# How a nanobody holds an NlpC/P60 domain: a walk through its interface

The target is an NlpC/P60 domain-containing protein from Bacteria, and the binder is a nanobody; each chain is numbered sequentially from its first residue.

Target sequence: MTDFLRQLPLRFFEVPYEGSQIPAGDYGLGRGANCQRYAYAVLAYFGVVLPPFRSSDLWSDRVHTKKVEGGFEPLDLMLFGPNDSAYGAHVGLWTGQDGVLHLAKSVGVPAIWSLEQFAERPEYRRLIGAKRVRSLPGK

Starting nanobody, the first template: QVQLVESGGGLVQSGDSLRLSCTASGRIGRIILMGWYRQAPGKRRELVADINLRGSTNYADSVKGRFTISRDNTKDTVYLQMNSLKPEDTAVYYCNAQILGERWSYWGKGTQVTVSS

Structure prediction before any mutation:
């Protein structure tokens, strides 16, 4: 397990999938979450608050995040889909070892999947890319 | 350093077949997904077909039943068999490989496929 997984409270591993719980002004998990809300809530727990981007807005953002071409780091946002389009893309968080923390409808609760496990699913097959939250000044 | 080398493009007539190949060479991490994209002039790049480590394949709807992707188990090589070619298949075909490592995605230089009626 990576260091951030050890620091994440148990309640973050018990969140039920709920598709109507999209990103919003807060990132409360009490009524479940979709994949994006879950990923942003984990980031918020570690002090990183993003606008409530939908996947295509996350992908196009250059203000709060930057694209990562490799050398993924813990908490990098990983986008998956059936093709290169970021519209409706599935979002998870890189754990630091071939593993992505994510909340998917088909699983129903948070899970950690390898990139190969994603590539076995038609809906998640392609890694579209990764986004890294920009560092704060002085960090 | 990873390099992707495509071959097999060319000019053919409608209804003809072509076979593309792509070989990944250099210091290669685990290839998660490998396949083909195409781009016609003035259009966005689109997925054609890909194949993962376990041999599972995926195809764009526009090529299903006509194109077949396969891999050579002894090499880091994939093939695209393109049958019943149409003028609409005219494009530059790019090989892509997704690899866990210092860089996650690699692209070939592309090979032109032109289908005349």
């Amino acid at each position: 397990m990576t260091d951030f997984l050890r620091q994440l409270p148990l309640r973050f591993f018990e969140v039920p999938y709920e598709g109507s719980q999209i990103p919003a002004g807060d990132y409360g998990l009490g009524r479940g979450a979709n994949c994006q809300r879950y990923a942003y809530a984990v980031l918020a727990y570690f002090g990183v608050v993003l606008p409530p981007f939908r996947s295509s807005d996350l992908w196009s953002d250059r203000v709060h995040t930057k694209k990562v071409e490799g050398g993924f780091e813990p908490l990098d946002l990983m986008l998956f889909g059936p093709n290169d389009s970021a519209y409706g893309a599935h979002v998870g968080l890189w754990t630091g070892q071939d593993g992505v923390l994510h909340l998917a409808k088909s699983v129903g609760v948070p899970a950690i999947w390898s990139l190969e496990q994603f590539a076995e699913r038609p809906e998640y097959r392609r890694l579209i890319g990764a986004k890294r939250v920009r560092s704060l000044p002085g960090k | 350093q990873v390099q992707l080398v495509e071959s097999g493009g060319g000019l053919v007539q409608s209804g003809d077949s072509l076979r593309l190949s792509c070989t990944a060479s250099g210091r290669i991490g685990r290839i998660i997904l490998m396949g083909w994209y195409r781009q016609a002039p003035g259009k966005r790049r689109e997925l054609v077909a890909d194949i993962n480590l376990r041999g599972s394949t995926n195809y764009a709807d526009s090529v299903k039943g006509r194109f077949t992707i396969s891999r050579d188990n002894t090499k880091d090589t994939v093939y695209l068999q393109m049958n019943s070619l149409k003028p609409e298949d005219t494009a530059v075909y790019y090989c892509n490989a997704q690899i866990l490592g210092e860089r996650w995605s690699y692209w070939g230089k592309g090979t032109q496929v032109t289908v005349s009626s």

The structures and the binding outcomes below were all computed; no affinity was measured.

## CDR2 against R125 and the E116–E120 helix

The modeled complex suggested that S to W at position 56, versus the template, loosened binding to the target. S56 sits in the binder's CDR2, where its backbone hydrogen-bonded to the target's R125 and its side chain made a second hydrogen bond to the same residue. With W56, the model could not place the new side chain reliably against the target. A likely reason is size: a large indole had to take the place of a small hydroxyl group at a close contact. The template stayed as it was.

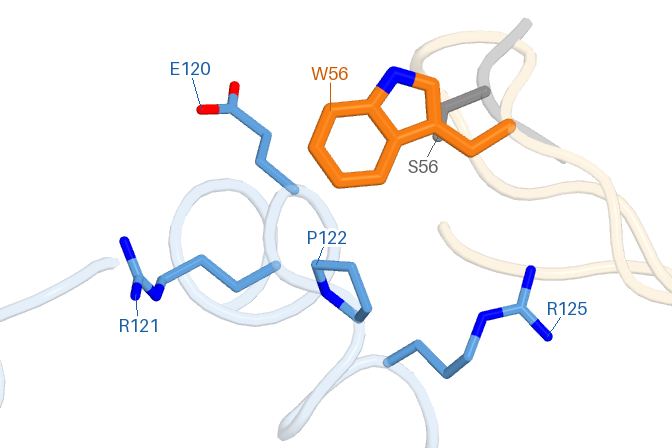
S to W at position 56 of the binder, with the target's E120, R121, P122 and R125; the old side chain is gray, the new one orange and the target's residues blue. Each close-up shows one of several predicted models, with close polar atoms joined by dashes; the discussion ignores those that don't recur across predictions.

Against the target, the variant with two mutations, L to F at position 53 in CDR2 and G to S at position 101 in CDR3, was predicted to perform better than the template. L53 had packed only against the target's E116. F53 reached further along the same helix, touching E116, A119 and E120. At position 101, the glycine had paired backbone to backbone with the target's G71, and the serine held no lasting contact there. The broader contact of the larger aromatic ring may have helped, but the two mutations were made together and their shares cannot be separated. Both were carried forward into the new template.

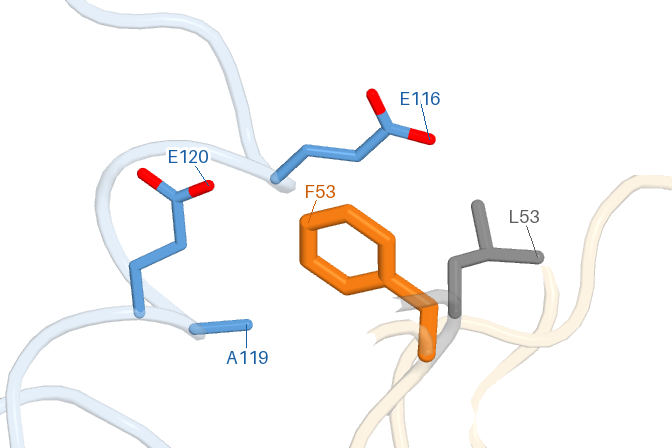
L to F at position 53 of the binder, with the target's E116, A119 and E120.

Per the model, I to Q at position 51 together with N to Y at position 52 probably lowered affinity for the target, and by a wide margin. Both residues belong to CDR2. I51 made only marginal contact with the target's R125, while the side chain of N52 hydrogen-bonded to the backbone of A119. Neither replacement could be placed dependably at the interface. Losing the N52 hydrogen bond is a plausible part of the cost, since tyrosine is much bulkier than asparagine, but the pair was not tested apart. The template was kept.

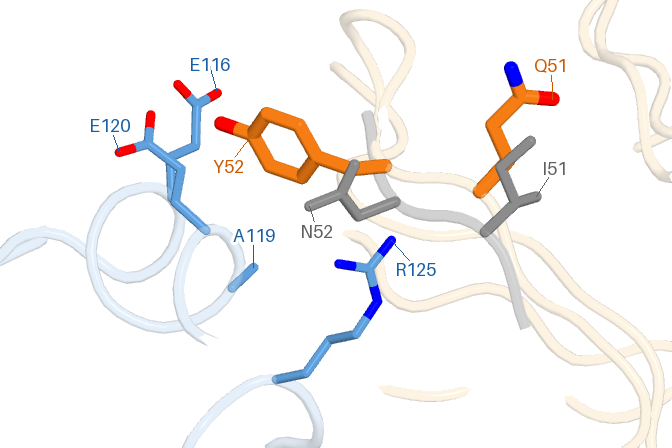
I to Q at position 51 and N to Y at position 52 of the binder, with the target's E116, A119, E120 and R125.

## CDR1 and the base of CDR3

For the binder carrying R to L at position 30, the association with the target was predicted to be disfavored relative to the template. R30 lies in CDR1, and in this template it packed against the target's E116 and formed a salt bridge with it. L30 still packed there, but a neutral side chain cannot pair with the glutamate's negative charge, which probably explains much of the loss. Contacts elsewhere thinned as well: the binder's I32 no longer packed on the target's L115, F53 let go of A119, and W104 lost its backbone pairing with E69. R30 stayed in the template.

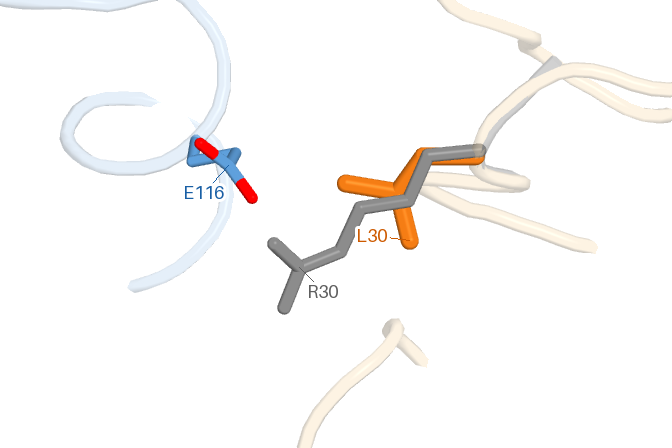
R to L at position 30 of the binder, with the target's E116.

Applied to the template, N to W at position 96 strongly disfavored binding in the prediction. N96 stands at the start of CDR3, where its side chain hydrogen-bonded to the target's R126. W96 packed against R126 instead, and the hydrogen bond was gone. Around it, the binder's L33 and Y37 also lost their packing on R126, and F53 lost A119. The larger side chain may have crowded these neighbors, so that one new packing contact did not make up for the contacts given up. N96 remained.

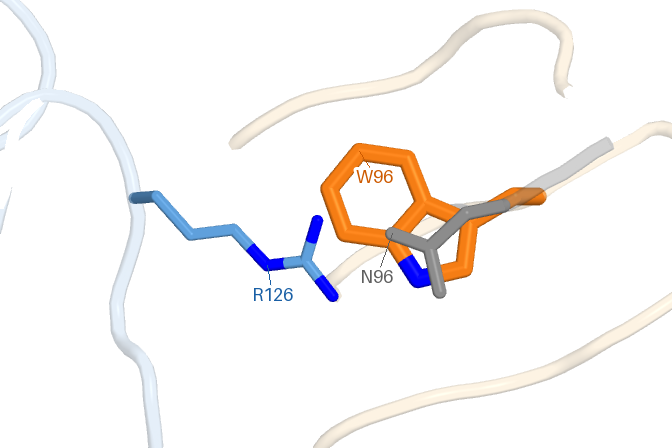
N to W at position 96 of the binder, with the target's R126.

## Charge and reach in CDR2

With R to K at position 54, this binder was predicted to grip the target about the same. R54 is a CDR2 residue that packed on the target's E120 and formed a salt bridge with it. K54 did both of these things too. The simplest reading is that either positively charged side chain can satisfy the glutamate. The mutation was not carried forward, so the template still had R54.

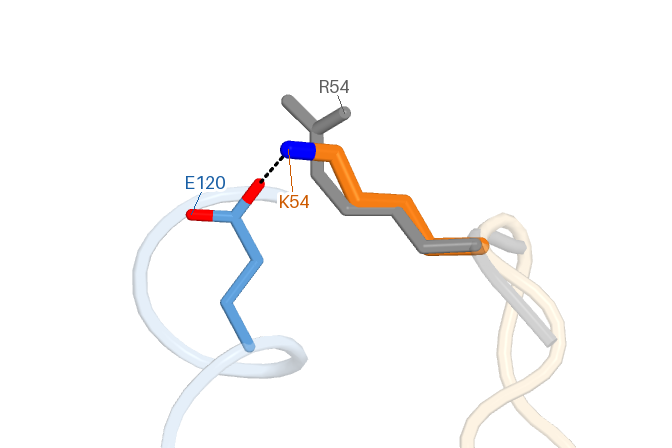
R to K at position 54 of the binder, with the target's E120.

The modeled complex suggested that N to R at position 58, versus the template, tightened binding to the target. N58, near the end of CDR2, had packed on the target's R125. R58 kept that packing, and its side chain added a hydrogen bond to the backbone of P82. It also brought one positive charge close to another, that of R125, which would normally count against it. Two contacts disappeared elsewhere: the binder's Y37 no longer packed on R126, nor R54 on E120. The longer side chain's extra hydrogen bond may have outweighed these costs. R58 joined the template.

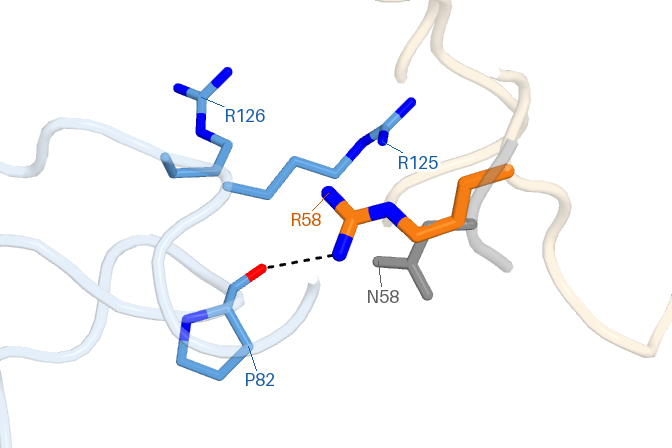
N to R at position 58 of the binder, with the target's P82, R125 and R126.

Against the target, the variant with R to Q at the same position, 58, was predicted to perform far worse than the template. Yet Q58 kept the side-chain hydrogen bond to the backbone of the target's P82 and the packing on R125. It also removed the like-charge proximity to R125, and the binder's R54 regained its packing on E120. On contacts alone, this should have been a mild change, so they do not explain the size of the drop. Arginine at 58 was retained.

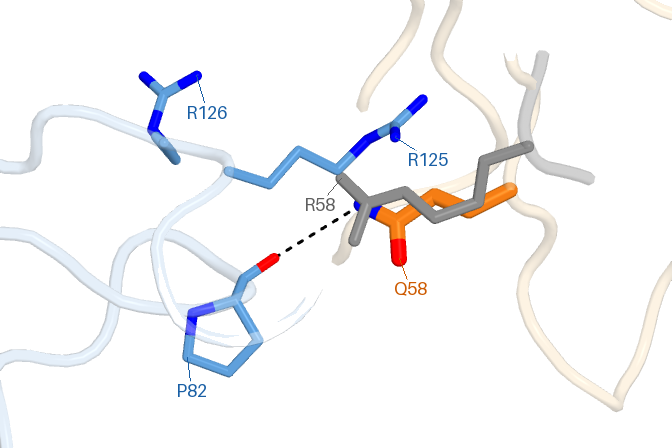
R to Q at position 58 of the binder, with the target's P82, R125 and R126.

## CDR3 beside the E69–G71 loop

Per the model, S to I at position 101 probably lowered affinity for the target, and substantially. S101, in CDR3, had only grazed the target's G71, and I101 made no lasting contact at all. So slight a difference in contacts does not account for so large a predicted loss. The change from a small polar side chain to a greasy, branched one is the obvious chemical difference, but how it did its damage is not visible here. S101 stayed.

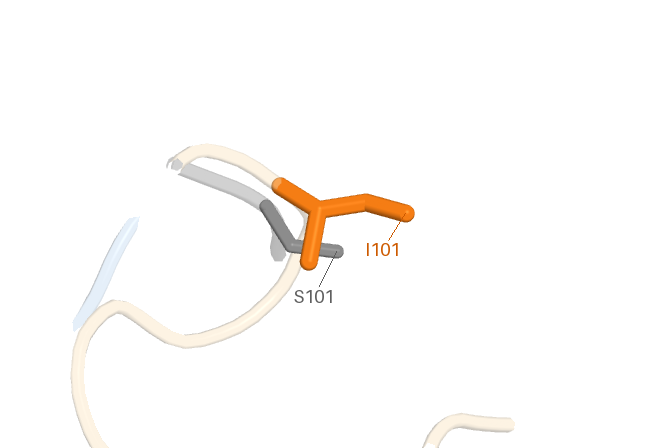
S to I at position 101 of the binder; no target residue is close enough to be drawn.

For the binder carrying R to K at position 103, the association with the target was predicted to be favored over the template. R103 is a CDR3 residue that had formed a salt bridge with the target's E69. K103 came only loosely near E69 and G70, without a settled salt bridge. Judged by contacts, this looks like a loss, so the predicted gain has no explanation in them. Both side chains are positively charged, so the general electrostatic character of the spot was at least preserved. K103 was carried forward.

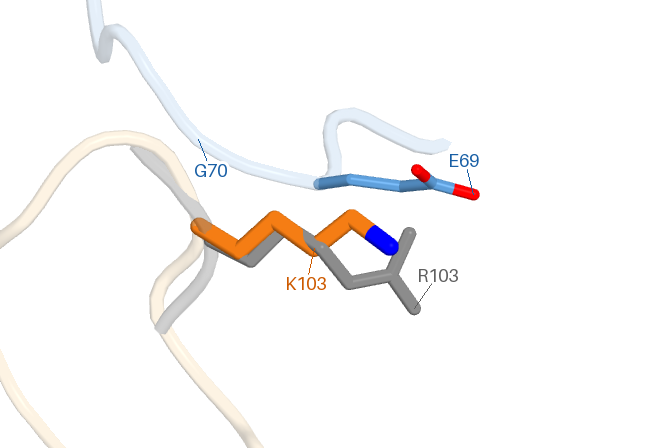
R to K at position 103 of the binder, with the target's E69 and G70.

## CDR1 and CDR3 across the target's strands

Applied to the template, R to K at position 30 together with Q to L at position 98 strongly disfavored binding in the prediction. In CDR1, R30 now formed salt bridges with both D98 and E116 of the target. In CDR3, Q98 packed on the target's L127, and its side chain hydrogen-bonded to that residue's backbone. Neither K30 nor L98 settled into a dependable position. Leucine cannot make the side-chain hydrogen bond that glutamine made, which may have contributed, but the two mutations were never separated. Both original residues were kept.

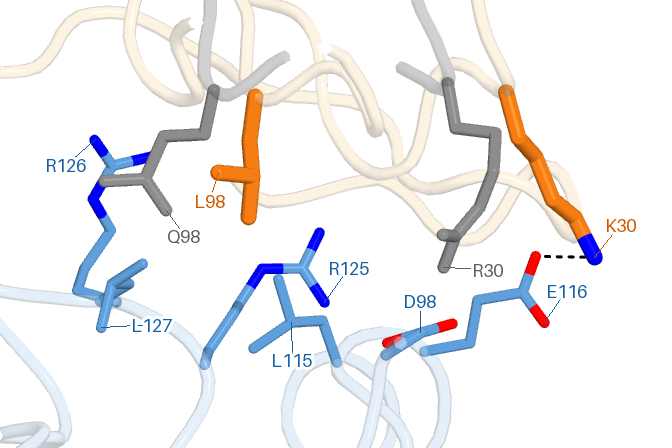
R to K at position 30 and Q to L at position 98 of the binder, with the target's D98, L115, E116, R125, R126 and L127.

With W to T at position 104, this binder was predicted to grip the target much worse. W104, in CDR3, touched more of the target than any other binder residue. It packed on E69, F72, L127, I128 and G129, its side chain hydrogen-bonded to the backbone of V68 and E69, and its own backbone paired with that of E69. T104 kept only the packing on L127 and G129. The binder's R30 and R54 gained packing on E116 and E120, while L33 lost R126. A small threonine probably could not fill the space of the broad aromatic ring. W104 stayed.

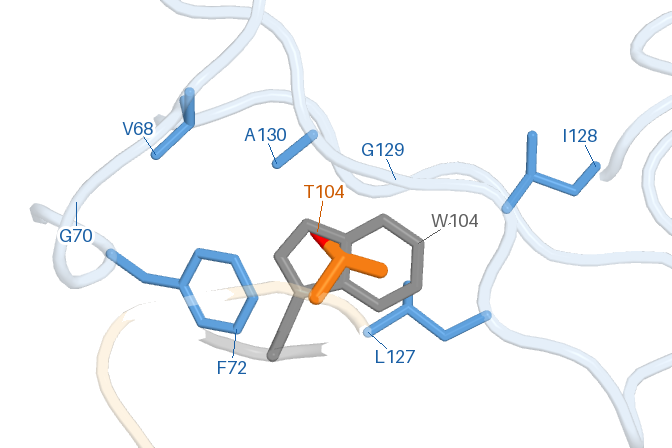
W to T at position 104 of the binder, with the target's V68, G70, F72, L127, I128, G129 and A130.

## CDR2 again: E120 and R125

The modeled complex suggested that R to L at position 54, versus the template, greatly loosened binding to the target. R54 in CDR2 held a salt bridge with the target's E120. L54 packed against E120 but could not answer its charge, and the binder's L100 lost its packing on L115. Since lysine at 54 had been predicted to do as well as arginine, the positive charge is the likeliest thing missed. R54 was kept.

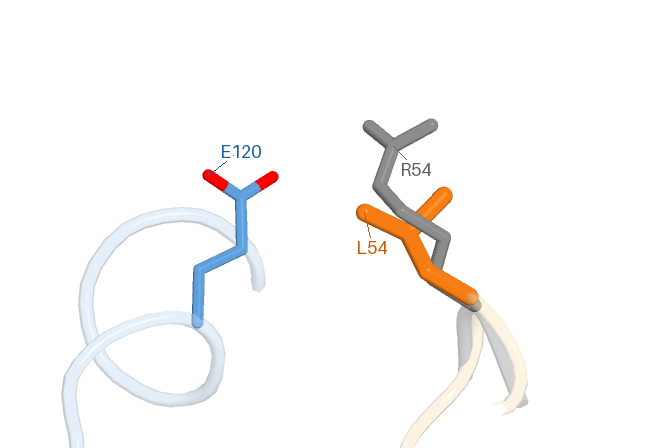
R to L at position 54 of the binder, with the target's E120.

Against the target, the variant with R to T at position 54 and Q to G at position 98 was predicted to perform far worse than the template. The mutations removed the salt bridge from R54 to the target's E120, as well as Q98's packing on L127 and its side-chain hydrogen bond to that residue's backbone. Neither new residue found a reliable place at the interface. Threonine has no charge and glycine has no side chain, so both anchors were probably lost, though their shares are unknown. The template did not change.

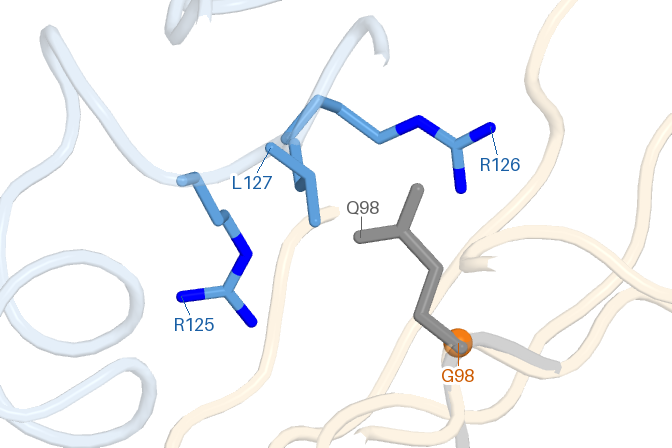
Q to G at position 98 of the binder, laid onto the earlier design's pose, with the target's R125, R126 and L127.

Per the model, T to A at position 57 probably did not alter affinity for the target. T57, in CDR2, only brushed the target's R125, and A57 did the same. With so little contact to begin with, trimming the side chain plausibly had little to disturb. T57 was left in place.

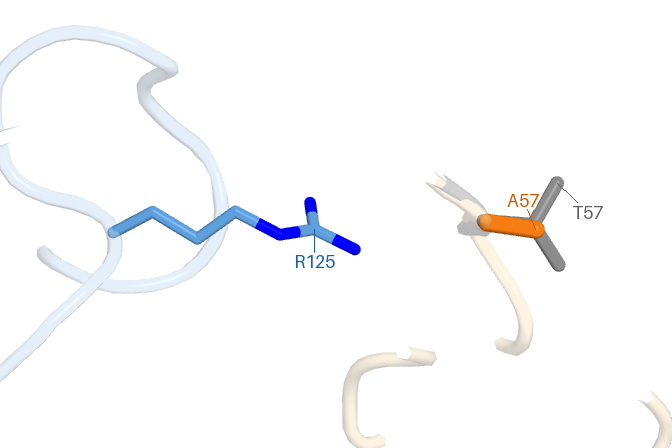
T to A at position 57 of the binder, with the target's R125.

The best design was therefore the template carrying F53, S101, R58 and K103, predicted to bind far better than the starting nanobody.

Final nanobody: QVQLVESGGGLVQSGDSLRLSCTASGRIGRIILMGWYRQAPGKRRELVADINFRGSTRYADSVKGRFTISRDNTKDTVYLQMNSLKPEDTAVYYCNAQILSEKWSYWGKGTQVTVSS

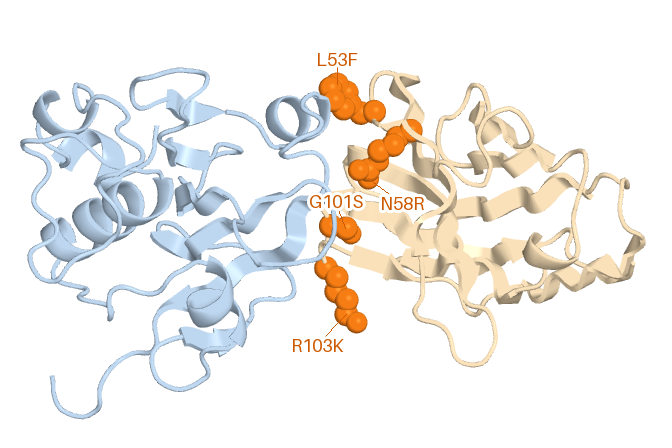
The whole final complex, with the target pale blue, the binder pale orange, and the side chains that differ from the start shown as orange spheres.

## What this target wants from a binder

The predictions favor a broad aromatic side chain at 104, lying over the target's F72 and the L127–G129 strand and hydrogen-bonding to the loop backbone at V68 and E69. Threonine was too little there.

They also favor positive charge facing the target's acidic residues. At 54, arginine and lysine served about equally against E120, while leucine did not. At 30, arginine pairs with D98 and E116, and leucine was predicted to be weaker; lysine there remains unresolved, because it was tried only alongside a change at 98.

Small polar side chains suit the closer contacts. N96 meets R126, and tryptophan was a poor substitute; S56 sits against R125, where tryptophan was also disfavored. N52 and Q98 hydrogen-bond to the target's backbone at A119 and L127, and seem worth keeping, although their replacements were tested only in pairs.

At 58, arginine was favored over both asparagine and glutamine, despite its closeness to R125. At 53, phenylalanine covers more of the helix than leucine, but its benefit was never separated from that of serine at 101. Isoleucine at 101 is best avoided, and lysine is preferred over arginine at 103, both for reasons the contacts do not show. Position 57 appears tolerant, at least of alanine.